# Designing a nanobody against a Flavobacterium T9SS sorting domain protein

The target was a T9SS type A sorting domain-containing protein from Flavobacterium.

Target sequence: MNRTQVNTNFYTIYPNPSNNIVNIDLKDQENQPEKRATITGELFDMMGQSKSKVEISNNKATFSVRGLNKGIYVLKIHINDKVESHQIAVE

Starting nanobody, numbered sequentially along the chain: EVQLVESGGGLVQAGGSLRLSCAASGSTSNILLIGWYRQAPGKQRVVVASINNQGNKEYSNSVKGRFTISRDNAKNTVYLQMNSLKPEDTAVYYCWLLGTFDGDYWGQGTQVTVSS

Predicted complex (target, then binder):
């Protein structure tokens, strides 16, 4: 087995684009964050303003983008001291 | 690890222009956002402009129409063209980069001083 994929996302984010609800789900059951990790998501616009924060429990979460201006946002997911980031288009 | 090196700062008269450059070196796999912050004396660091990996750009209201951010992916370099400079643009300008797996990187800053 080759372990060259050390920089892969744990989560998939959908729908993307979204005009309402965004889901955070585990992408691969065989590739999970460490058990008992504290996992939070925070959504930022491209200018760094925080728009939403959510706790990710059991490798799942949902949050709303209703009322946000159309545009590109970045979801930062903190897994203890690590981060994975996703672009989300709001339409 | 990524290192960011800014250049192009200096002293310029009001109404003048400067072009800042930020060269990224080192290894990061996915650059999501890169951009510019500035910090005026005695104030907090604030965002000026950003550009994502698809070429989408955003600007603070104070610089719209005067500043243009652009990116050369082949050189891993981002630029800030600053026109119609005003004394309130005086600040240290910092390059900033967000990678997919590595969080944020910051440059050491370049001073821009706009005299009246």
């Amino acid at each position: 087995m080759n372990r060259t994929q050390v920089n892969t996302n744990f989560y998939t984010i959908y729908p993307n684009p979204s005009n309402n609800i965004v889901n955070i789900d585990l992408k691969d059951q065989e590739n999970q964050p460490e058990k008992r990790a504290t996992i939070t998501g925070e959504l930022f616009d491209m200018m760094g303003q925080s728009k939403s924060k959510v706790e990710i429990s059991n490798n799942k979460a949902t949050f709303s983008v209703r009322g946000l201006n159309k545009g590109i946002y970045v979801l930062k997911i903190h897994i203890n001291d690590k981060v994975e980031s996703h672009q989300i288009a709001v339409e | 690890e990524v290192q960011l090196v800014e250049s192009g700062g200096g002293l310029v008269q009001a109404g003048g222009s400067l072009r800042l450059s930020c060269a990224a070196s080192g290894s990061t796999s996915n650059i999501l956002l890169i951009g510019w912050y500035r910090q005026a004396p005695g104030k907090q660091r604030v965002v000026v402009a950003s550009i994502n990996n698809q070429g989408n750009k955003e600007y603070s209201n104070s610089v719209k129409g005067r500043f243009t951010i652009s990116r050369d992916n082949a050189k891993n370099t981002v630029y800030l063209q600053m026109n119609s400079l005003k004394p309130e643009d005086t600040a240290v300008y910092y390059c900033w980069l967000l990678g997919t797996f590595d969080g944020d990187y910051w440059g050491q800053g370049t001073q821009v001083t706009v005299s009246s």

Everything I say about structures and binding comes from computation, and none of it was measured.

## CDR2 beside the target's methionines

Let's begin with Y59L. Next to the template, meaning the best design so far, this variant was predicted to bind equally well. The nanobody's Y59 only grazed the target's M47, and leucine did the same. The aromatic ring apparently added little here, and the template stayed as it was.

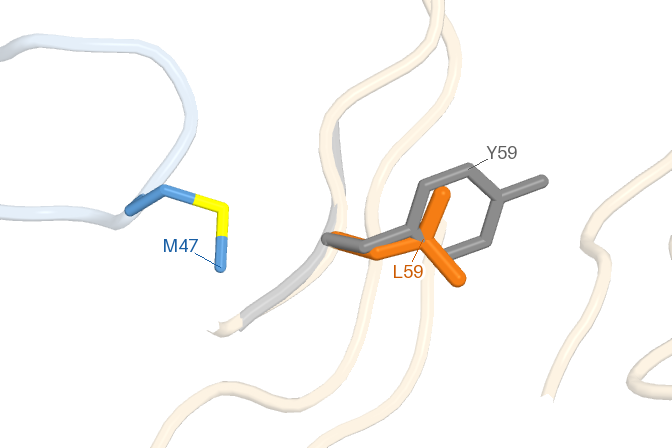
Y59L beside the target's M47, with the old side chain in gray, the new one in orange and target residues in blue, as in all the close-ups. In every panel, a dashed line is a polar contact in that particular model; a bond that most other predictions lack is treated as absent in the text.

I'd call the next replacement, K57I, neutral for predicted binding. The lysine brushed the target's M46, while isoleucine made no lasting contact. A hydrophobic side chain is unlikely to help unless it reaches something to pack against, so K57 remained.

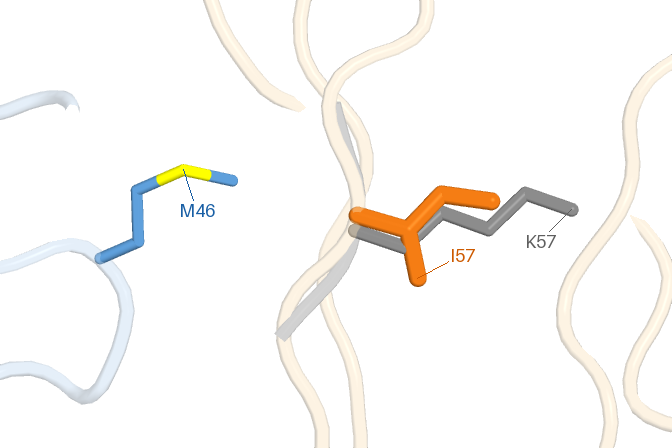
K57I near the target's M46.

## CDR1 at the hydrophobic patch

For L33H, the computed verdict was severely detrimental. The nanobody's L33 rested on the target's M46 and V74, two nonpolar side chains that suit leucine well. With histidine, the complex could not be modelled reliably, so I have no new contacts to show you. My inference is that a polar ring fitted this greasy patch poorly.

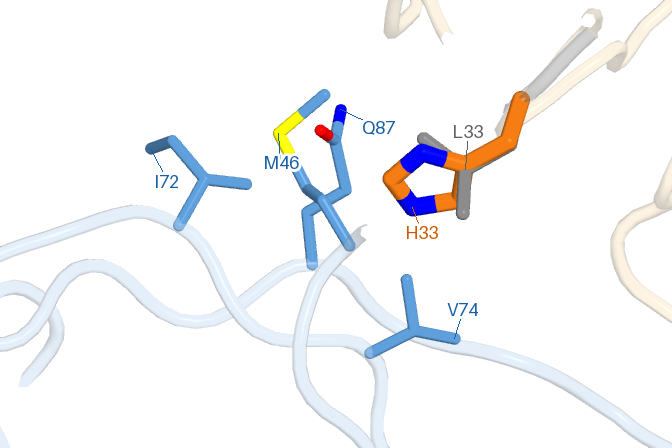
L33H laid onto the template's pose, with the target's M46, I72, V74 and Q87.

## CDR3 along the target's strand

With G99R and T100S together, the predicted affinity rose above the template's, and both were carried forward. Arginine at 99 barely reached the target's S85, just as glycine had. Serine at 100 preserved the backbone-to-backbone hydrogen bond with S85, a kind of bond that needs no particular side chain. Elsewhere, the nanobody's L32 gained packing against the target's H86. The binder may have settled more snugly along this strand, but I can't credit either replacement alone.

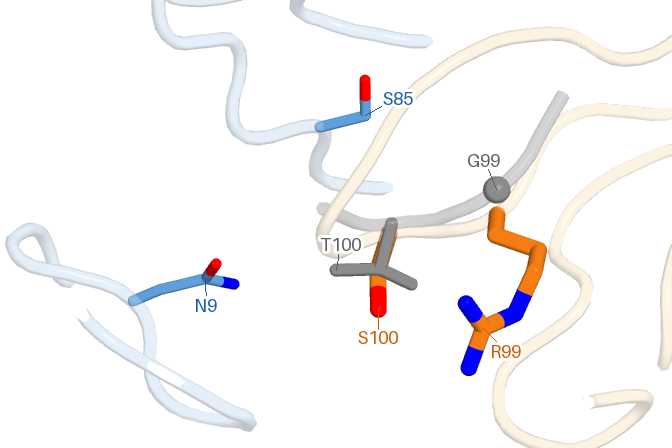
G99R and T100S with the target's N9 and S85.

## CDR2 against M46 and M47

The prediction for I51L was an improvement over the template, and it was kept. Both isoleucine and leucine only skimmed the target's M46, but the neighboring binder residue, S50, now packed against that methionine. Moving the side chain's branch point away from the backbone may have let this stretch of CDR2 sit closer.

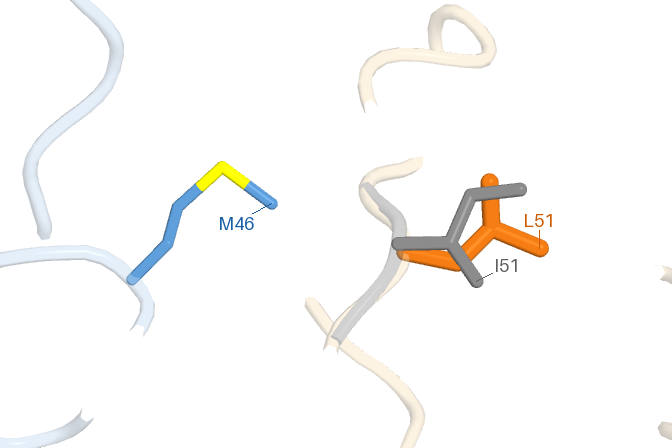
I51L near the target's M46.

Next to that new template, the S50V variant was modelled to bind better, and it took over. Serine had packed on the target's M46 and hydrogen-bonded to its backbone. Valine gave up that bond and packed on both M46 and M47. The salt bridge from the nanobody's D104 to the target's K76 also disappeared. So the design advanced despite losing polar interactions, which suggests that nonpolar cover for the methionines was worth more.

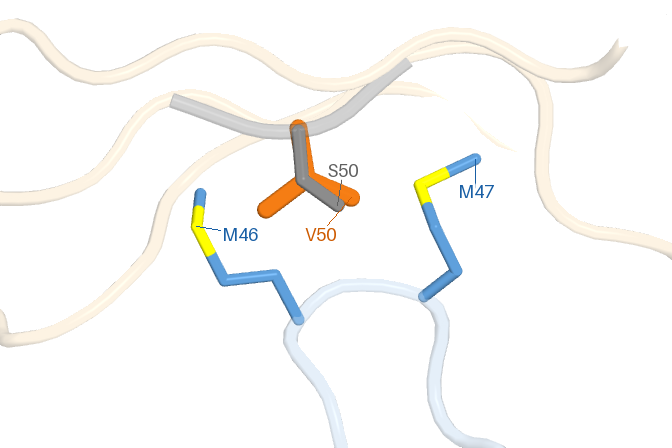
S50V against the target's M46 and M47.

## The loops around N7, N9 and S85

I'd call the combination of N30G, Q54G and S100T a predicted winner, and all three entered the template. The nanobody's position 30 had no stable contact before or after, and position 54 lost a faint touch on the target's Q87.

The visible gains were in CDR3. The restored T100 kept the backbone pairing with the target's S85, added another hydrogen bond to that residue's backbone, and bonded to the target's N9. The nanobody's R99 also formed a hydrogen bond to the target's N7. Threonine's branching may hold its hydroxyl in a useful orientation. But the starting design had T100 without these extra bonds, so the surroundings probably mattered, and the glycines may share the credit.

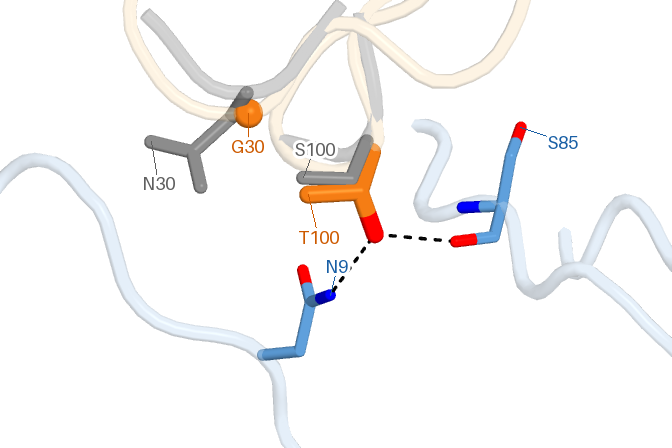
S100T and N30G, with the target's N9 and S85.

D102M came out as detrimental in the calculation. The aspartate had only a glancing contact with the target's V83, and methionine merely brushed V83 and N7. The losses were nearby: the nanobody's R99 let go of the target's N7, and T100 lost its bond to N9 and its extra bond to the S85 backbone. I suspect the aspartate helped organize the loop.

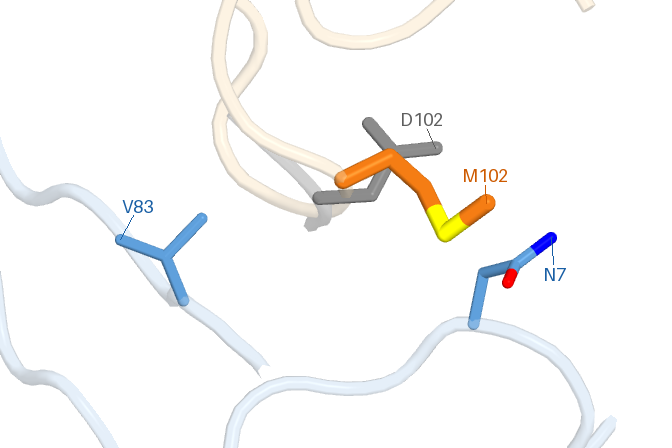
D102M with the target's N7 and V83.

With D102S, the expected affinity also sank below the template's. Serine grazed the target's V83 as aspartate had, yet the bonds from R99 and T100 to the target's N7 and N9 vanished again, along with the packing of the nanobody's L98 on S85. A long nonpolar residue and a small polar one had caused similar losses, which points to something aspartate itself supplied, perhaps its charge. D102 stayed.

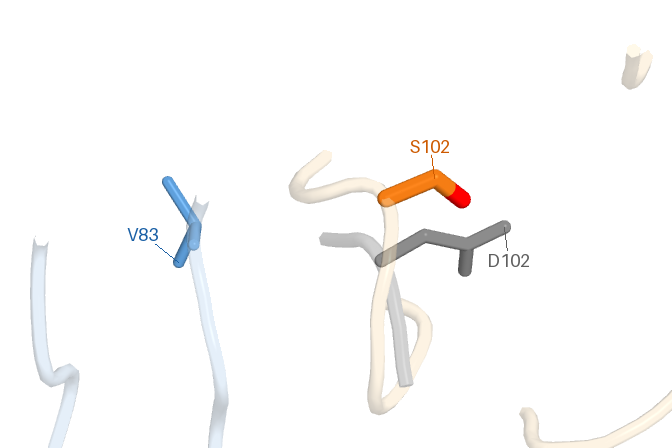
D102S beside the target's V83.

## CDR1 and CDR3 across the binding face

Pairing L33W with T100R gave a steep predicted decline from the template. It removed the leucine that lay on the target's M46 and V74, and the threonine that bonded to N9 and S85. No trustworthy binding arrangement emerged. Both new side chains are much larger, so crowding is plausible, though I can't divide the blame.

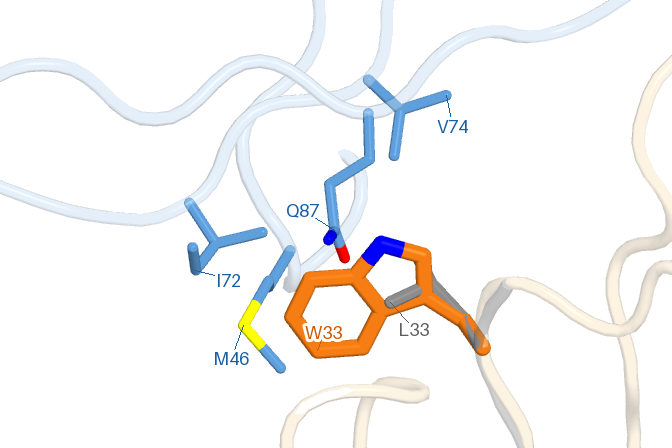
L33W, from the L33W and T100R variant, laid onto the template's pose with the target's M46, I72, V74 and Q87.

Compared with the template, the F101R variant was predicted to bind worse. Phenylalanine lay against the target's N7 and T8, whereas arginine packed only on T8. The nanobody's L98 also came off the target's S85, and R99 lost its bond to N7. Polar residues can still offer a surface for a flat ring, and a flexible, charged chain seemed a poor substitute.

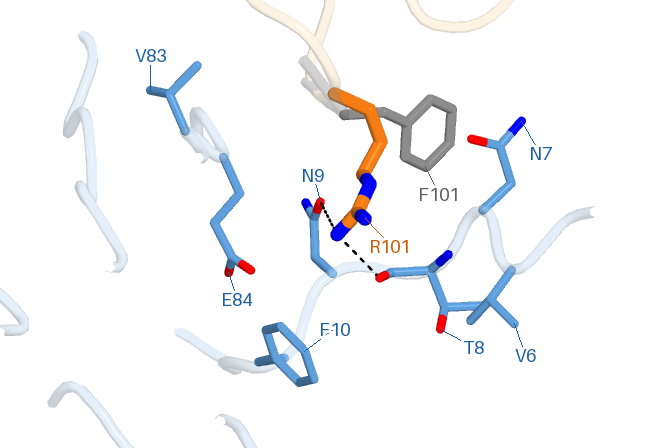
F101R among the target's residues V6 to F10, V83 and E84.

I'd call E58Y, L98R and R99A, made together, a heavy loser for predicted binding. In the template, E58 packed on the target's M46 and M47, L98 on V74, K76 and S85, and R99 bonded to N7. The variant's placement was too uncertain to read contacts from. Arginine at 98 would put a positive charge near the target's K76, and alanine cannot make a side-chain hydrogen bond, but neither explanation was tested alone.

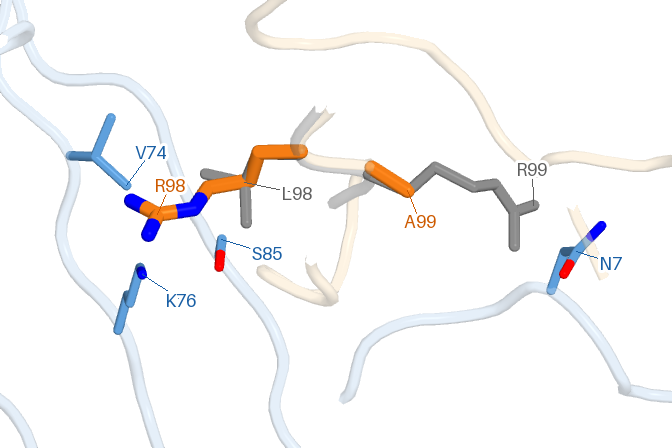
L98R and R99A, from the variant that also carried E58Y, laid onto the template's pose with the target's N7, V74, K76 and S85.

## CDR1 and its neighbors, from N7 to Q87

For L32A, the modelled effect was strongly detrimental. Leucine packed on the target's S85 and H86, while alanine offered only a hydrogen bond from its backbone to Q87. Notice how far the changes spread: the nanobody's V50 came off the target's M47, L98 came off V74, and R99 lost N7. I infer that leucine's bulk helped seat the whole binding face.

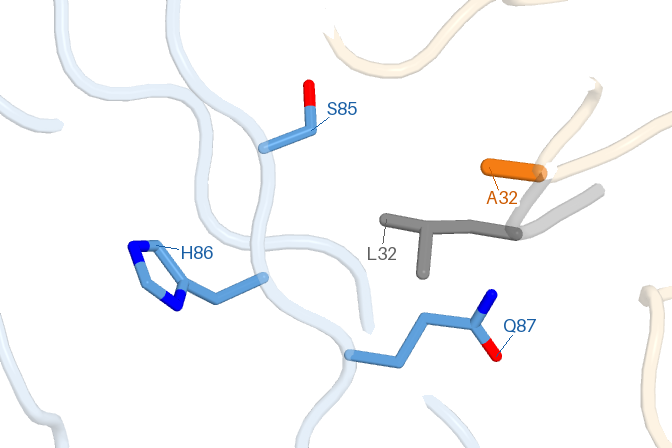
L32A with the target's S85, H86 and Q87.

With L32P, V50W and F101L combined, the computed affinity fell below the template's. The binder shifted on the target. Proline packed on the target's Q87 instead of S85 and H86, tryptophan spread over D45, M46, I72 and V74, and leucine at 101 lay against N7, T8 and N9.

Meanwhile, the nanobody's L33 left M46 and V74 for I72, its V47 moved from M47 to M46, and its E58 reached the target's G71. The tryptophan may have displaced L33 from its patch, although this variant can't isolate that. The new contacts evidently did not make up for the old arrangement.

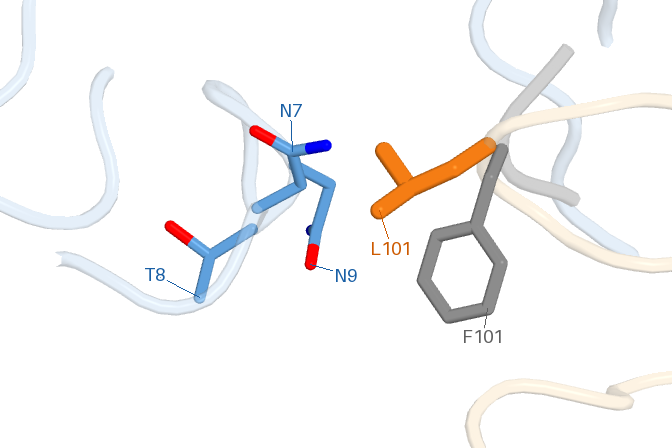
F101L, from the variant that also carried L32P and V50W, with the target's N7, T8 and N9.

For S29G, the prediction showed no real departure from the template. Serine only just touched the target's N7, and glycine had no consistent contact. That touch seemed dispensable, and the template kept S29.

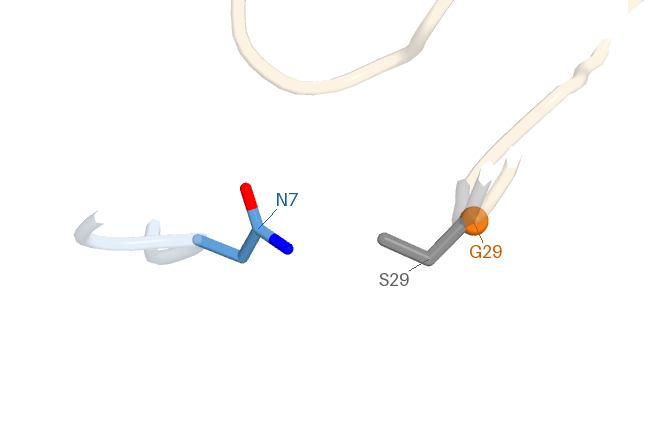
S29G near the target's N7.

Next to the template, the variant with L32E and F101H was expected to bind far worse. Glutamate traded leucine's packing on the target's S85 and H86 for hydrogen bonds to Q87. Histidine packed on N7, N9 and E84 and bonded to N9, but left T8. The nanobody's L98 lost the target's V74 and S85, and R99 lost N7. Exposed hydrogen bonds compete with water, which may be why the new ones did not repay the lost packing. The result echoed L32A, though histidine may have contributed.

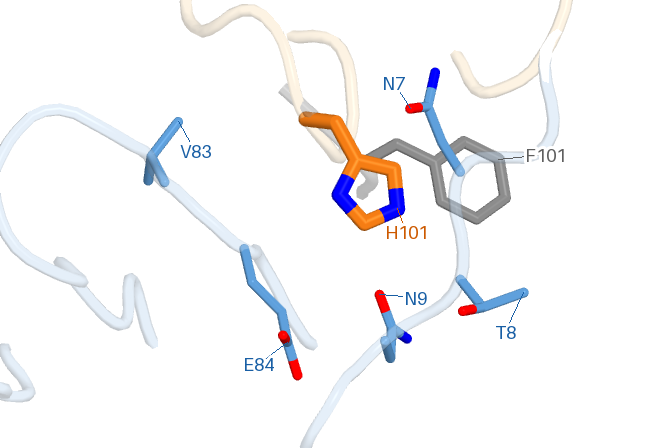
F101H, from the L32E and F101H variant, with the target's N7, T8, N9, V83 and E84.

## The hydrophobic patch and the CDR3 backbone

I'd call L33S with L51I a loser for modelled binding. Serine gave up the packing on the target's M46 and V74 and barely reached Q87, while isoleucine lost leucine's light touch on M46. The nanobody's L32 gained packing on Q87, its N56 gained M46, and the salt bridge from D104 to the target's K76 returned, all without rescuing the variant. Serine was probably too small and polar for the patch, but reversing the helpful I51L may also have cost something.

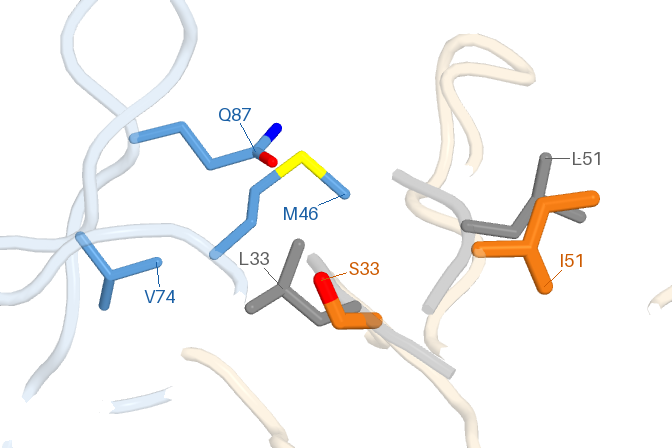
L33S and L51I with the target's M46, V74 and Q87.

The computed verdict on L33N, N56K and D102W together was severely detrimental, with no dependable model of the complex. The template's L33 had covered the target's M46 and V74, N56 had packed on I72, and D102 had grazed V83. Earlier single replacements at 33 and 102 had each hurt, so both are suspects, and I can say nothing separate about N56K.

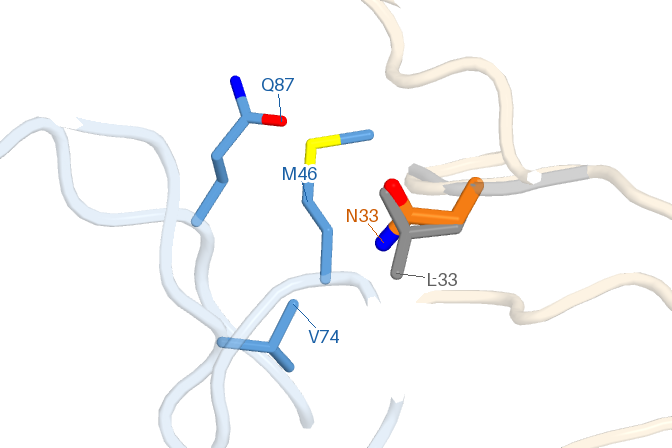
L33N, from the variant that also carried N56K and D102W, laid onto the template's pose with the target's M46, V74 and Q87.

With L51I and T100P, the predicted affinity dropped far below the template's. Position 51 still skimmed the target's M46. Proline retained a backbone hydrogen bond with S85, but threonine's other bonds, to N9 and the S85 backbone, were gone. The nanobody's L32 also lost the target's H86, L98 lost S85, and R99 lost N7. Proline has neither a hydroxyl nor a backbone NH, and it constrains the loop, which could explain these losses, although L51I shared in the result.

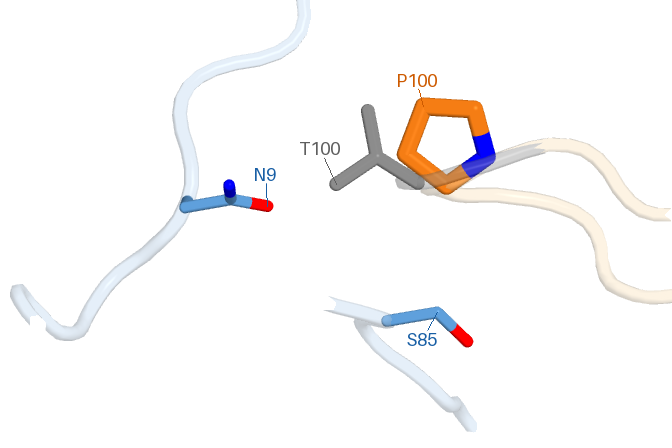
T100P, from the L51I and T100P variant, with the target's N9 and S85.

## The whole interface

The best design overall was the template that emerged from N30G, Q54G and S100T. It differed from the start by N30G, S50V, I51L, Q54G and G99R, with position 100 back at threonine. It was predicted to bind far better than the starting nanobody, and its interface was modelled with confidence.

Final sequence: EVQLVESGGGLVQAGGSLRLSCAASGSTSGILLIGWYRQAPGKQRVVVAVLNNGGNKEYSNSVKGRFTISRDNAKNTVYLQMNSLKPEDTAVYYCWLLRTFDGDYWGQGTQVTVSS

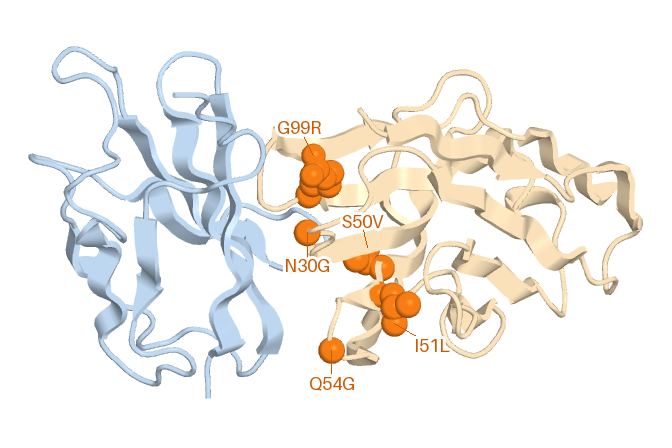
The whole final complex, with the target in pale blue, the binder in pale orange and the side chains that differ from the start as orange spheres.

So what does this target want? The predictions favored medium-sized nonpolar side chains over its M46, M47 and V74: the nanobody's L33, V50 and L98, supported by V47 and, apparently indirectly, L51. They also favored leucine at 32, against the target's S85 and H86. The binder's E58 on the methionines, N56 on I72, and N52 and N53 bonding to Q87 completed this face, though none was tested alone.

In CDR3, the predictions favored arginine at 99 reaching the target's N7, threonine at 100 bonding to S85 and N9, and phenylalanine at 101 lying on N7 and T8. Aspartate was preferred at 102 despite hardly touching the target. The binder's positions 29, 57 and 59 tolerated the replacements tried.

The predictions argued against shrinking L32, putting polar residues at 33, or giving up F101 or D102. Variants carrying tryptophan at 33 or 50, arginine at 98, or arginine or proline at 100 also fared poorly, always alongside other replacements. Above all, the predictions favored keeping the close nonpolar packing and the CDR3 hydrogen bonds together, and new polar contacts elsewhere did not make up for losing them.